# Mutating a minibinder against an SMI1/KNR4 family protein

The binder covered a surface made mostly of loops on its target, an SMI1/KNR4 family protein from Streptomycetaceae. This surface offered aromatic rings to pack against, glycines with accessible backbone, and charged side chains of both signs.

Target sequence: MSRMPELPRLTEEDDLVRRLAAWAAETADDELAPVATSATLECAEEMFGLPLLPLLRRLYEEIADGGFGPGYGLTPLFHAGFGAVDGYPARIRSRSGGQPWWPRGVLPVLHWGGGRHAAVDCTSPRGSVLYYAPGVGQTGAADTWIVESESLAEWLESWMHGTRWQRKPGCHSRTPDGPILWDALSSRLGSAD

Starting binder, 63 residues: MLEIELGDYTVYGAPSRRKNVYSLRVEDPDGDAVEYASEVTEEMKGMSEEDIVKKLAEEFLNQ

Here is the predicted structure of the unmutated complex.
């Protein structure tokens, strides 16, 4: 043994990423996609207009460019216009009834089906994970935004360990009054920046 | 990405990274759009990508 391996002290995040990689390999339909390259990640952050949340970036850089996780799996950064990032500029510019409807700095990272997404607020300190469901008829006006978790790490832990108490996304509220609605939407739509 | 017209809607579609899943976006003439993922059914296996996209979009629009 050369120097005693002072095994690097694993952060909680390093440990989480290692466990997620094992979980992704066990639960994938096929082989995991290659990890995103540094060039792909730089392009993604340029197109998104801000850095990805650090933990989210690590999922793409260290585990796979999508294809694992709950629902239809983490969306690859770029995929024929349907990637997490390559559709984002159009969402930000899109209008419904003349109004913006997608909040800035929020990345749709996973499909639940039927137009429902898990989305990460990359401007939040711990990576708030939101549940988004489009309303019937008109995009924006009747859309549902629920806080699933204030922490991307905790959200991933709950899916990986089966501590998720529900089978349906968006039903995470522990209050007698129902789900925790995301109340920052209007301030994020009205910002010029 | 395939682009097709379906009545007044424009439909975009492509195979997803997940097996037997397609990504779709359905836009109406006003520009309102929904983007979603959907599984390919056994009936659809063996169809062309264009026919799969059309059928999935028709099912979405007719509900």
């Amino acid at each position: 043994m050369s120097r005693m391996p002072e095994l690097p002290r694993l952060t909680e995040e390093d440990d989480l990423v290692r466990r997620l990689a094992a979980w992704a390999a066990e639960t994938a339909d096929d082989e995991l996609a290659p990890v995103a390259t540094s060039a792909t990640l730089e392009c993604a952050e340029e197109m998104f207009g801000l850095p990805l949340l650090p933990l989210l970036r690590r999922l793409y850089e260290e585990i796979a460019d999508g294809g694992f996780g709950p629902g239809y799996g983490l969306t690859p950064l770029f995929h024929a216009g349907f990637g997490a990032v390559d559709g984002y500029p159009a969402r930000i510019r899109s209008r419904s009834g003349g109004q913006p409807w997608w909040p800035r700095g929020v990345l749709p990272v996973l499909h639940w089906g039927g137009g429902r997404h898990a989305a990460v607020d990359c401007t939040s300190p711990r990576g708030s994970v939101l549940y988004y469901a489009p309303g019937v008829g008109q995009t924006g006006a009747a859309d549902t935004w629920i806080v699933e978790s204030e922490s991307l790490a905790e959200w991933l832990e709950s899916w990986m360990h089966g501590t998720r108490w529900q089978r349906k996304p968006g039903c995470h509220s522990r209050t007698p009054d129902g789900p925790i609605l995301w109340d920052a939407l209007s301030s994020r739509l009205g910002s010029a920046d | 990405m395939l682009e097709i017209e379906l009545g007044d809607y424009t439909v975009y579609g492509a195979p997803s990274r997940r097996k037997n899943v397609y990504s779709l976006r359905v836009e109406d003439p006003d520009g309102d759009a929904v983007e979603y993922a959907s599984e390919v059914t056994e009936e659809m296996k063996g169809m062309s990508e264009e026919d799969i996209v059309k059928k999935l979009a028709e099912e979405f629009l007719n509900q």

The binder's strands lay across target Phe82 and Tyr72, while one of its loops reached toward target Asp29 and Asp65. All structures and effects were computed rather than measured, with each effect judged by comparing predicted interfaces. Each mutant was made from, and compared with, the best design so far, called the parent.

## R18N + E35P

The predicted effect of R18N + E35P was strongly negative. In the parent, binder Arg18 reached from a loop to form a salt bridge with target Asp29. Binder Glu35, on strand 4, paired with target Arg91 and lay against Phe82. The mutant could not be placed reliably on the target. Both charges were gone, and proline may have distorted the strand, but the two mutations could not be judged separately.

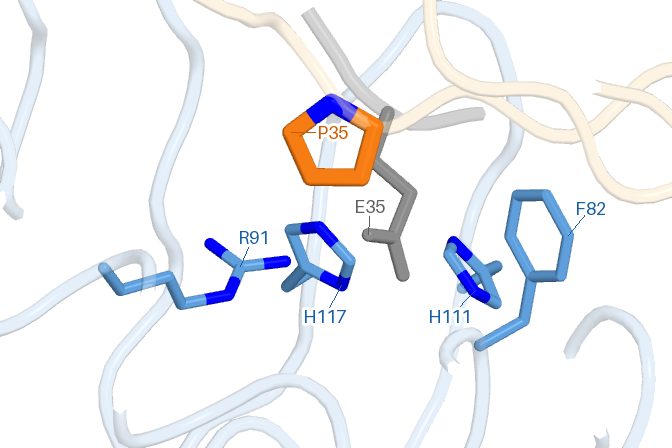
The site of E35P with target Phe82, Arg91, His111 and His117, showing the old side chain in gray, the new one in orange and target residues in blue. Dashes in these pictures mark polar contacts in a single prediction; the description keeps to bonds found in a majority of the models.

## K19M

By the model, K19M made the design much less likely to bind. Binder Lys19, in the same loop as Arg18, only grazed target Asp30, whereas methionine packed against it and made a backbone hydrogen bond. These added contacts did not explain the result. Losing a positive charge near target Asp29 and Asp30 may have mattered more.

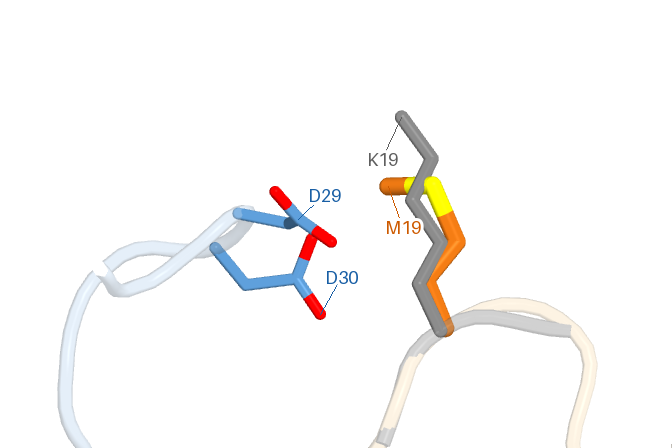
K19M beside target Asp29 and Asp30.

## R18E

R18E had a large negative predicted effect. Binder Arg18 had paired with target Asp29 and rested on Gly67 and Tyr72, while glutamate kept only a marginal contact with Tyr72. Reversing the charge probably turned attraction to Asp29 into repulsion.

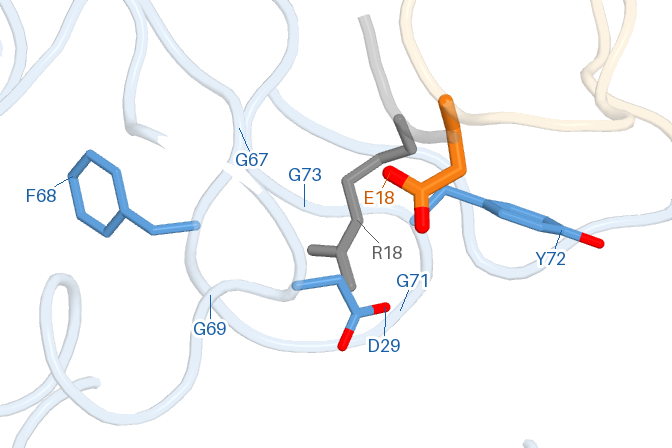
R18E with target Asp29, Gly67, Tyr72 and their neighbors.

## A37R

With A37R, binding became far less likely in the model. Binder Ala37, on strand 4, had fitted its methyl group against target Tyr72 and His111. No dependable binding arrangement emerged for the mutant, suggesting that a long, charged side chain did not fit there.

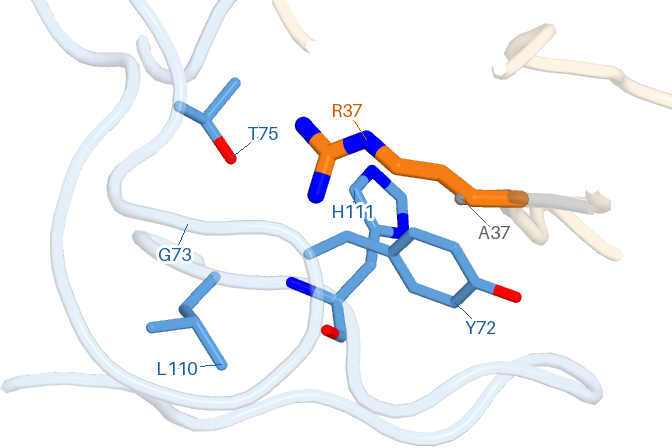
A37R superimposed on the parent's pose, near target Tyr72, Thr75 and His111.

## R18K

The predicted effect of R18K was positive, and this mutant became the parent. Lysine kept the packing on target Tyr72 but gave up the Asp29 salt bridge and the Gly67 contact. Elsewhere, binder Val34 gained a contact with target Pro134. The salt bridge was therefore dispensable, although the contrast with glutamate suggested that positive charge still suited this loop.

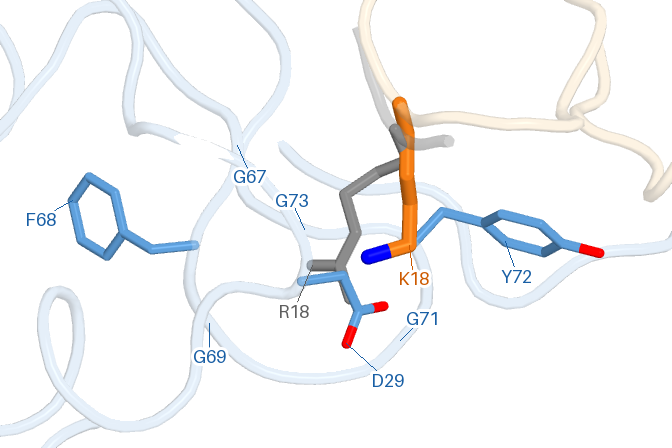
R18K among target Asp29, Gly67 and Tyr72.

## E35R + Y36H

The model rated E35R + Y36H much less likely to bind. Binder Glu35 had paired with target Arg91, and its strand neighbor Tyr36 had covered target Gly114. The mutant's position was too uncertain to assign contacts. An arginine facing Arg91 plausibly caused repulsion, though the histidine may also have contributed.

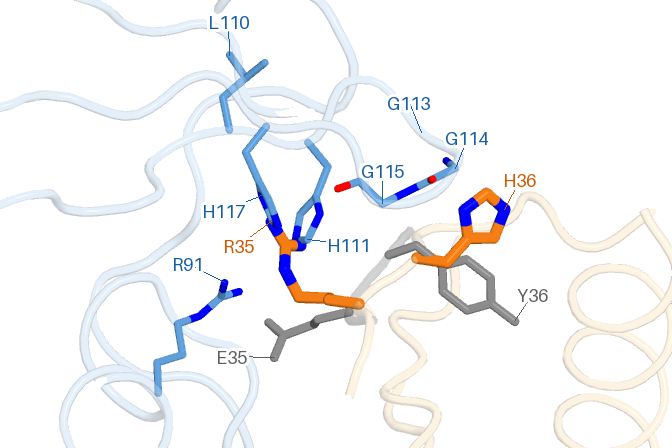
E35R + Y36H overlaid on the parent's pose, with target Arg91, His111 and Gly114.

## R17M + R25N

For R17M + R25N, the predicted effect was strongly negative. Binder Arg17 had tied its loop to the target through a salt bridge with Asp65, hydrogen bonds to the backbone of Asp65 and Phe78, and packing on Pro76. Binder Arg25, on strand 3, had rested on target Phe82. The mutant yielded no trustworthy complex. Methionine's inability to replace those polar bonds was a likely cause, but neither mutation was tested alone.

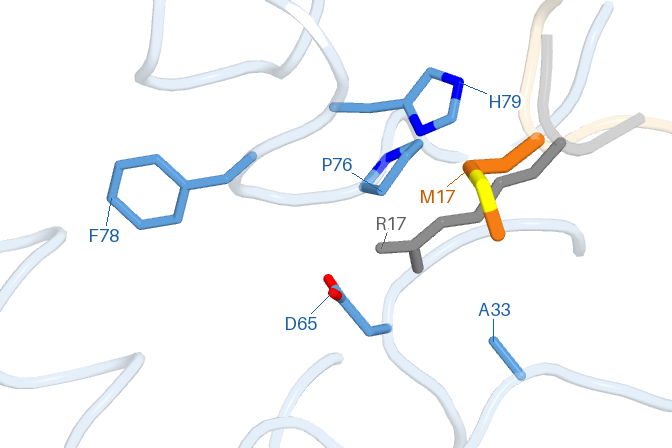
R17M placed on the parent's pose, beside target Asp65, Pro76 and Phe78.

## D32N + E39D

D32N + E39D was more likely to bind, by the model, and both strand 4 mutations were carried forward. Binder Asn32 retained the hydrogen bond that aspartate had made to target Ser96. Binder Asp39 still packed on target Tyr72 and added a hydrogen bond to it. The benefit could have come from that bond, from removing a negative charge at position 32, or from both.

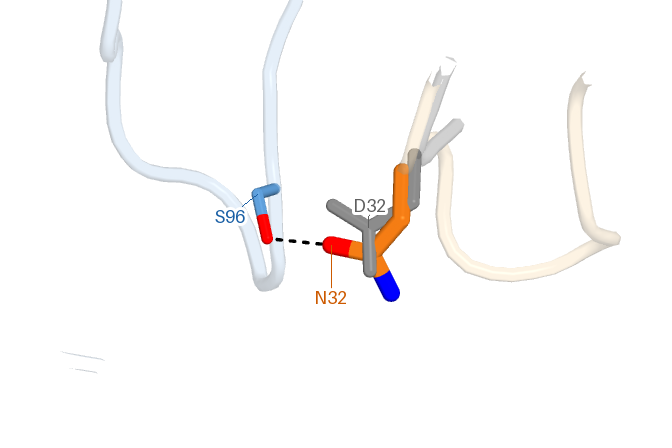
D32N next to target Ser96.

## S23L + R25H

Together, S23L + R25H had a positive predicted effect and gave the next parent. Both binder positions, on strand 3, contacted target Phe82 before and after the change. Leucine offered more nonpolar surface than serine, and histidine put a compact ring in place of a flexible chain. Either might have fitted the phenyl ring better.

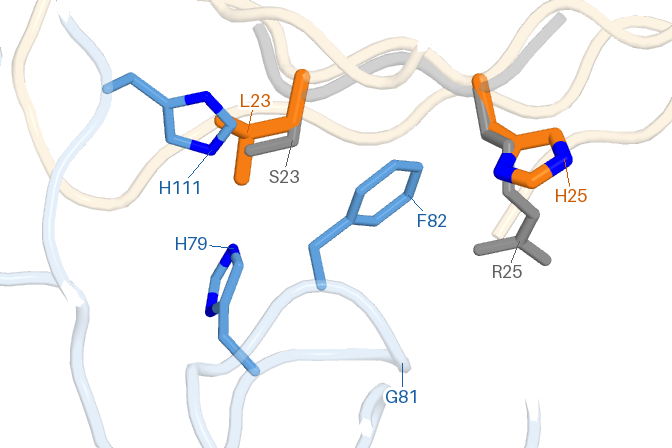
S23L + R25H with target His79, Gly81, Phe82 and His111.

## L23V + Y36F

L23V + Y36F lowered the modelled likelihood of binding. Binder Val23 still met target Phe82, and binder Phe36 still covered target Gly114. Binder Glu35 gained a contact with target His111, while binder Met1 lost one with target Gly81. These small shifts gave no clear explanation, though valine's shorter reach or the missing tyrosine hydroxyl could have been responsible.

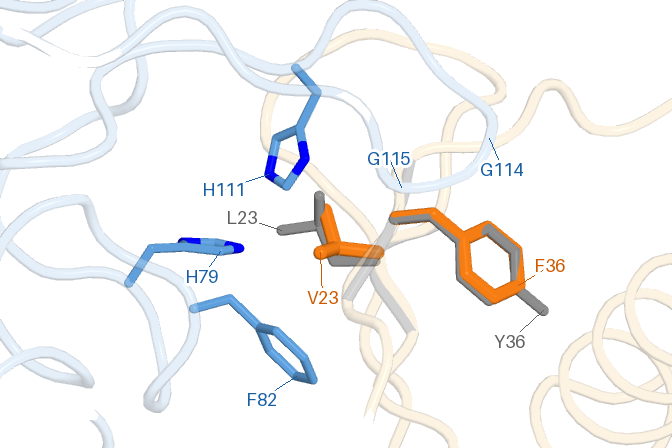
L23V + Y36F near target Phe82, His111 and Gly114.

## Y36S + D39L

The predicted effect of Y36S + D39L was negative. Binder Ser36 traded ring packing on target Gly114 for hydrogen bonds to the backbone of Gly114 and Gly115. Binder Leu39 stayed against target Tyr72 without the hydrogen bond, and binder Met1 lost its contact with target Gly81. The new bonds apparently did not make up for the losses.

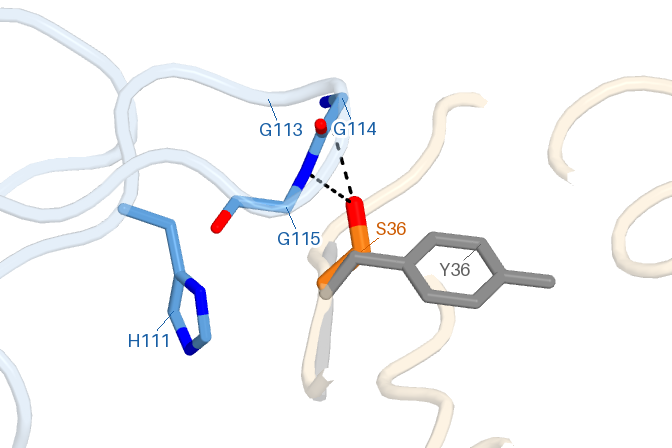
Y36S beside target His111, Gly113, Gly114 and Gly115.

## L24V

L24V was essentially neutral in the prediction, so the parent was kept. Leucine and valine alike only brushed target Phe82, although binder Asn32 picked up a contact with target Gln138. Because side chains alternate sides along a strand, binder residue 24 probably pointed away from the face used by residues 23 and 25.

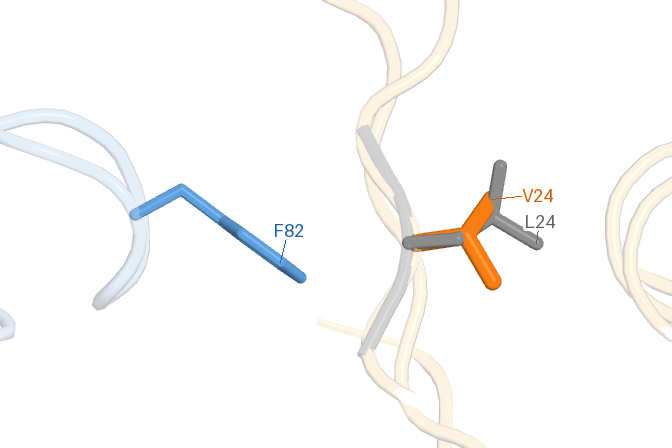
L24V with target Phe82.

## K18E + L24F

By the model, K18E + L24F was far less likely to bind. Binder Lys18 had leaned on target Tyr72, and binder Leu24 had scarcely reached target Phe82. The mutant had no convincing placement. The earlier R18E result pointed to glutamate as the likely problem, although a bulky Phe24 might also have disturbed the binder's fold.

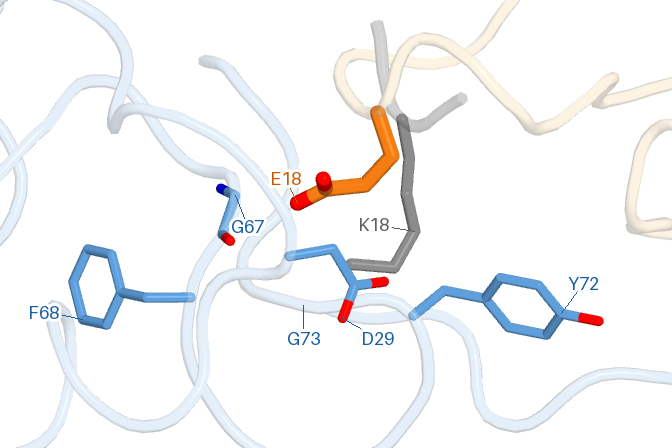
K18E laid over the parent's pose, near target Asp29, Gly67 and Tyr72.

## A37K

A large negative predicted effect followed from A37K. Where binder Ala37 had nestled against target Tyr72 and His111, lysine left the complex unresolved. As with arginine, both length and charge could have been at fault.

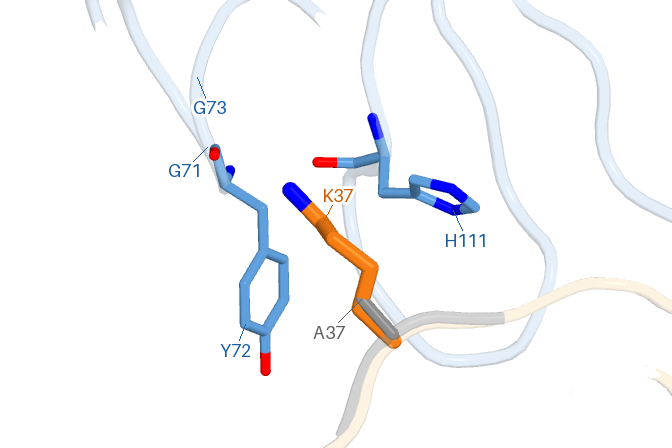
A37K superimposed on the parent's pose, with target Tyr72 and His111.

## A37Y

A37Y made binding much less likely, according to the model. Tyrosine replaced the binder's methyl group beside target Tyr72 and His111, and no reliable arrangement was found. Since this side chain was uncharged, size was the simplest explanation for all three substitutions at position 37.

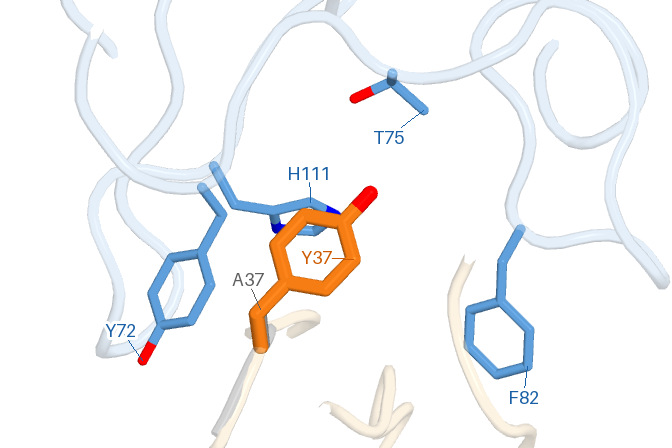
A37Y overlaid on the parent's pose, among target Tyr72, Thr75, Phe82 and His111.

## A14L + E35A

The predicted effect of A14L + E35A was strongly negative. On strand 2, binder Leu14 kept alanine's contact with target Phe82 and added His79. Binder Ala35, however, lost the salt bridge to target Arg91 and the packing on Phe82. Also lost were the contact of binder Met1 with target Gly81 and a backbone hydrogen bond between binder Asp30 and target Gly97. Every mutant lacking Glu35 fared much worse, which suggested that it mattered, but each carried a second mutation.

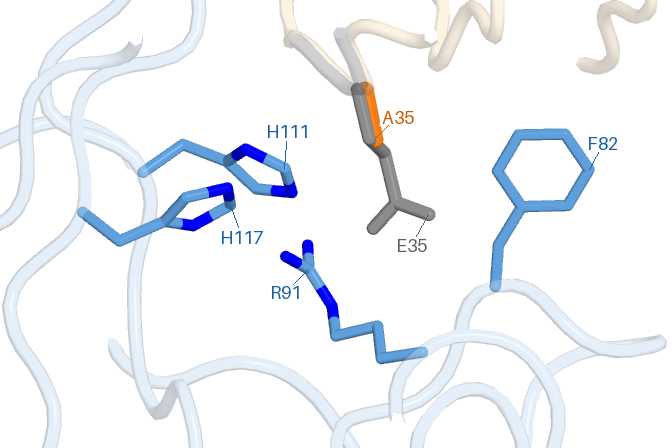
E35A with target Phe82, Arg91, His111 and His117.

## The resulting design and what the target favored

The best design combined R18K + S23L + R25H + D32N + E39D. By the model, it was far more likely to bind than the starting design, and its interface was predicted with confidence.

Final binder: MLEIELGDYTVYGAPSRKKNVYLLHVEDPDGNAVEYASDVTEEMKGMSEEDIVKKLAEEFLNQ

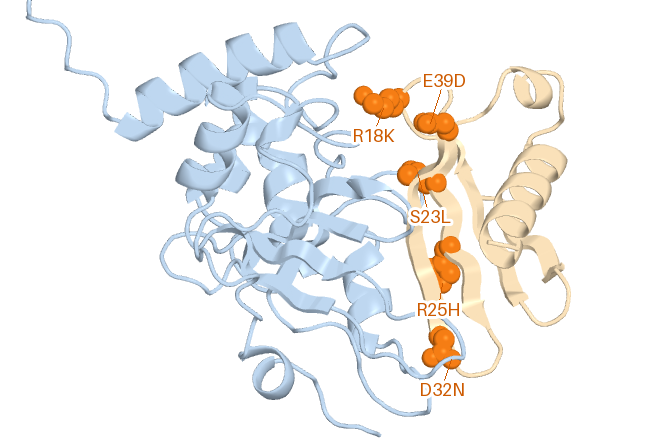
The whole final complex, with the target in pale blue, the binder in pale orange and side chains that differ from the start as orange spheres.

The predictions favored a binder that covered two aromatic residues of the target. Phe82 was surrounded by binder Met1, Ala14, Leu23, His25 and Glu35, with leucine and histidine preferred as a pair over serine and arginine. Target Tyr72 was met by binder Lys18, Val21, a small Ala37 and a hydrogen-bonding Asp39.

Around these patches, the favored binder kept Arg17 facing target Asp65, lysines at 18 and 19 near the target's acidic loop, and Glu35 opposite target Arg91. It also placed a polar Asn32 at target Ser96 and the ring of Tyr36 over target Gly114. The support for positions 17, 23, 25, 32, 35, 36 and 39 came only from paired mutations. The clearest changes to avoid, each predicted to be costly on its own, were a negative charge at binder position 18, methionine in place of Lys19, and a large side chain at position 37.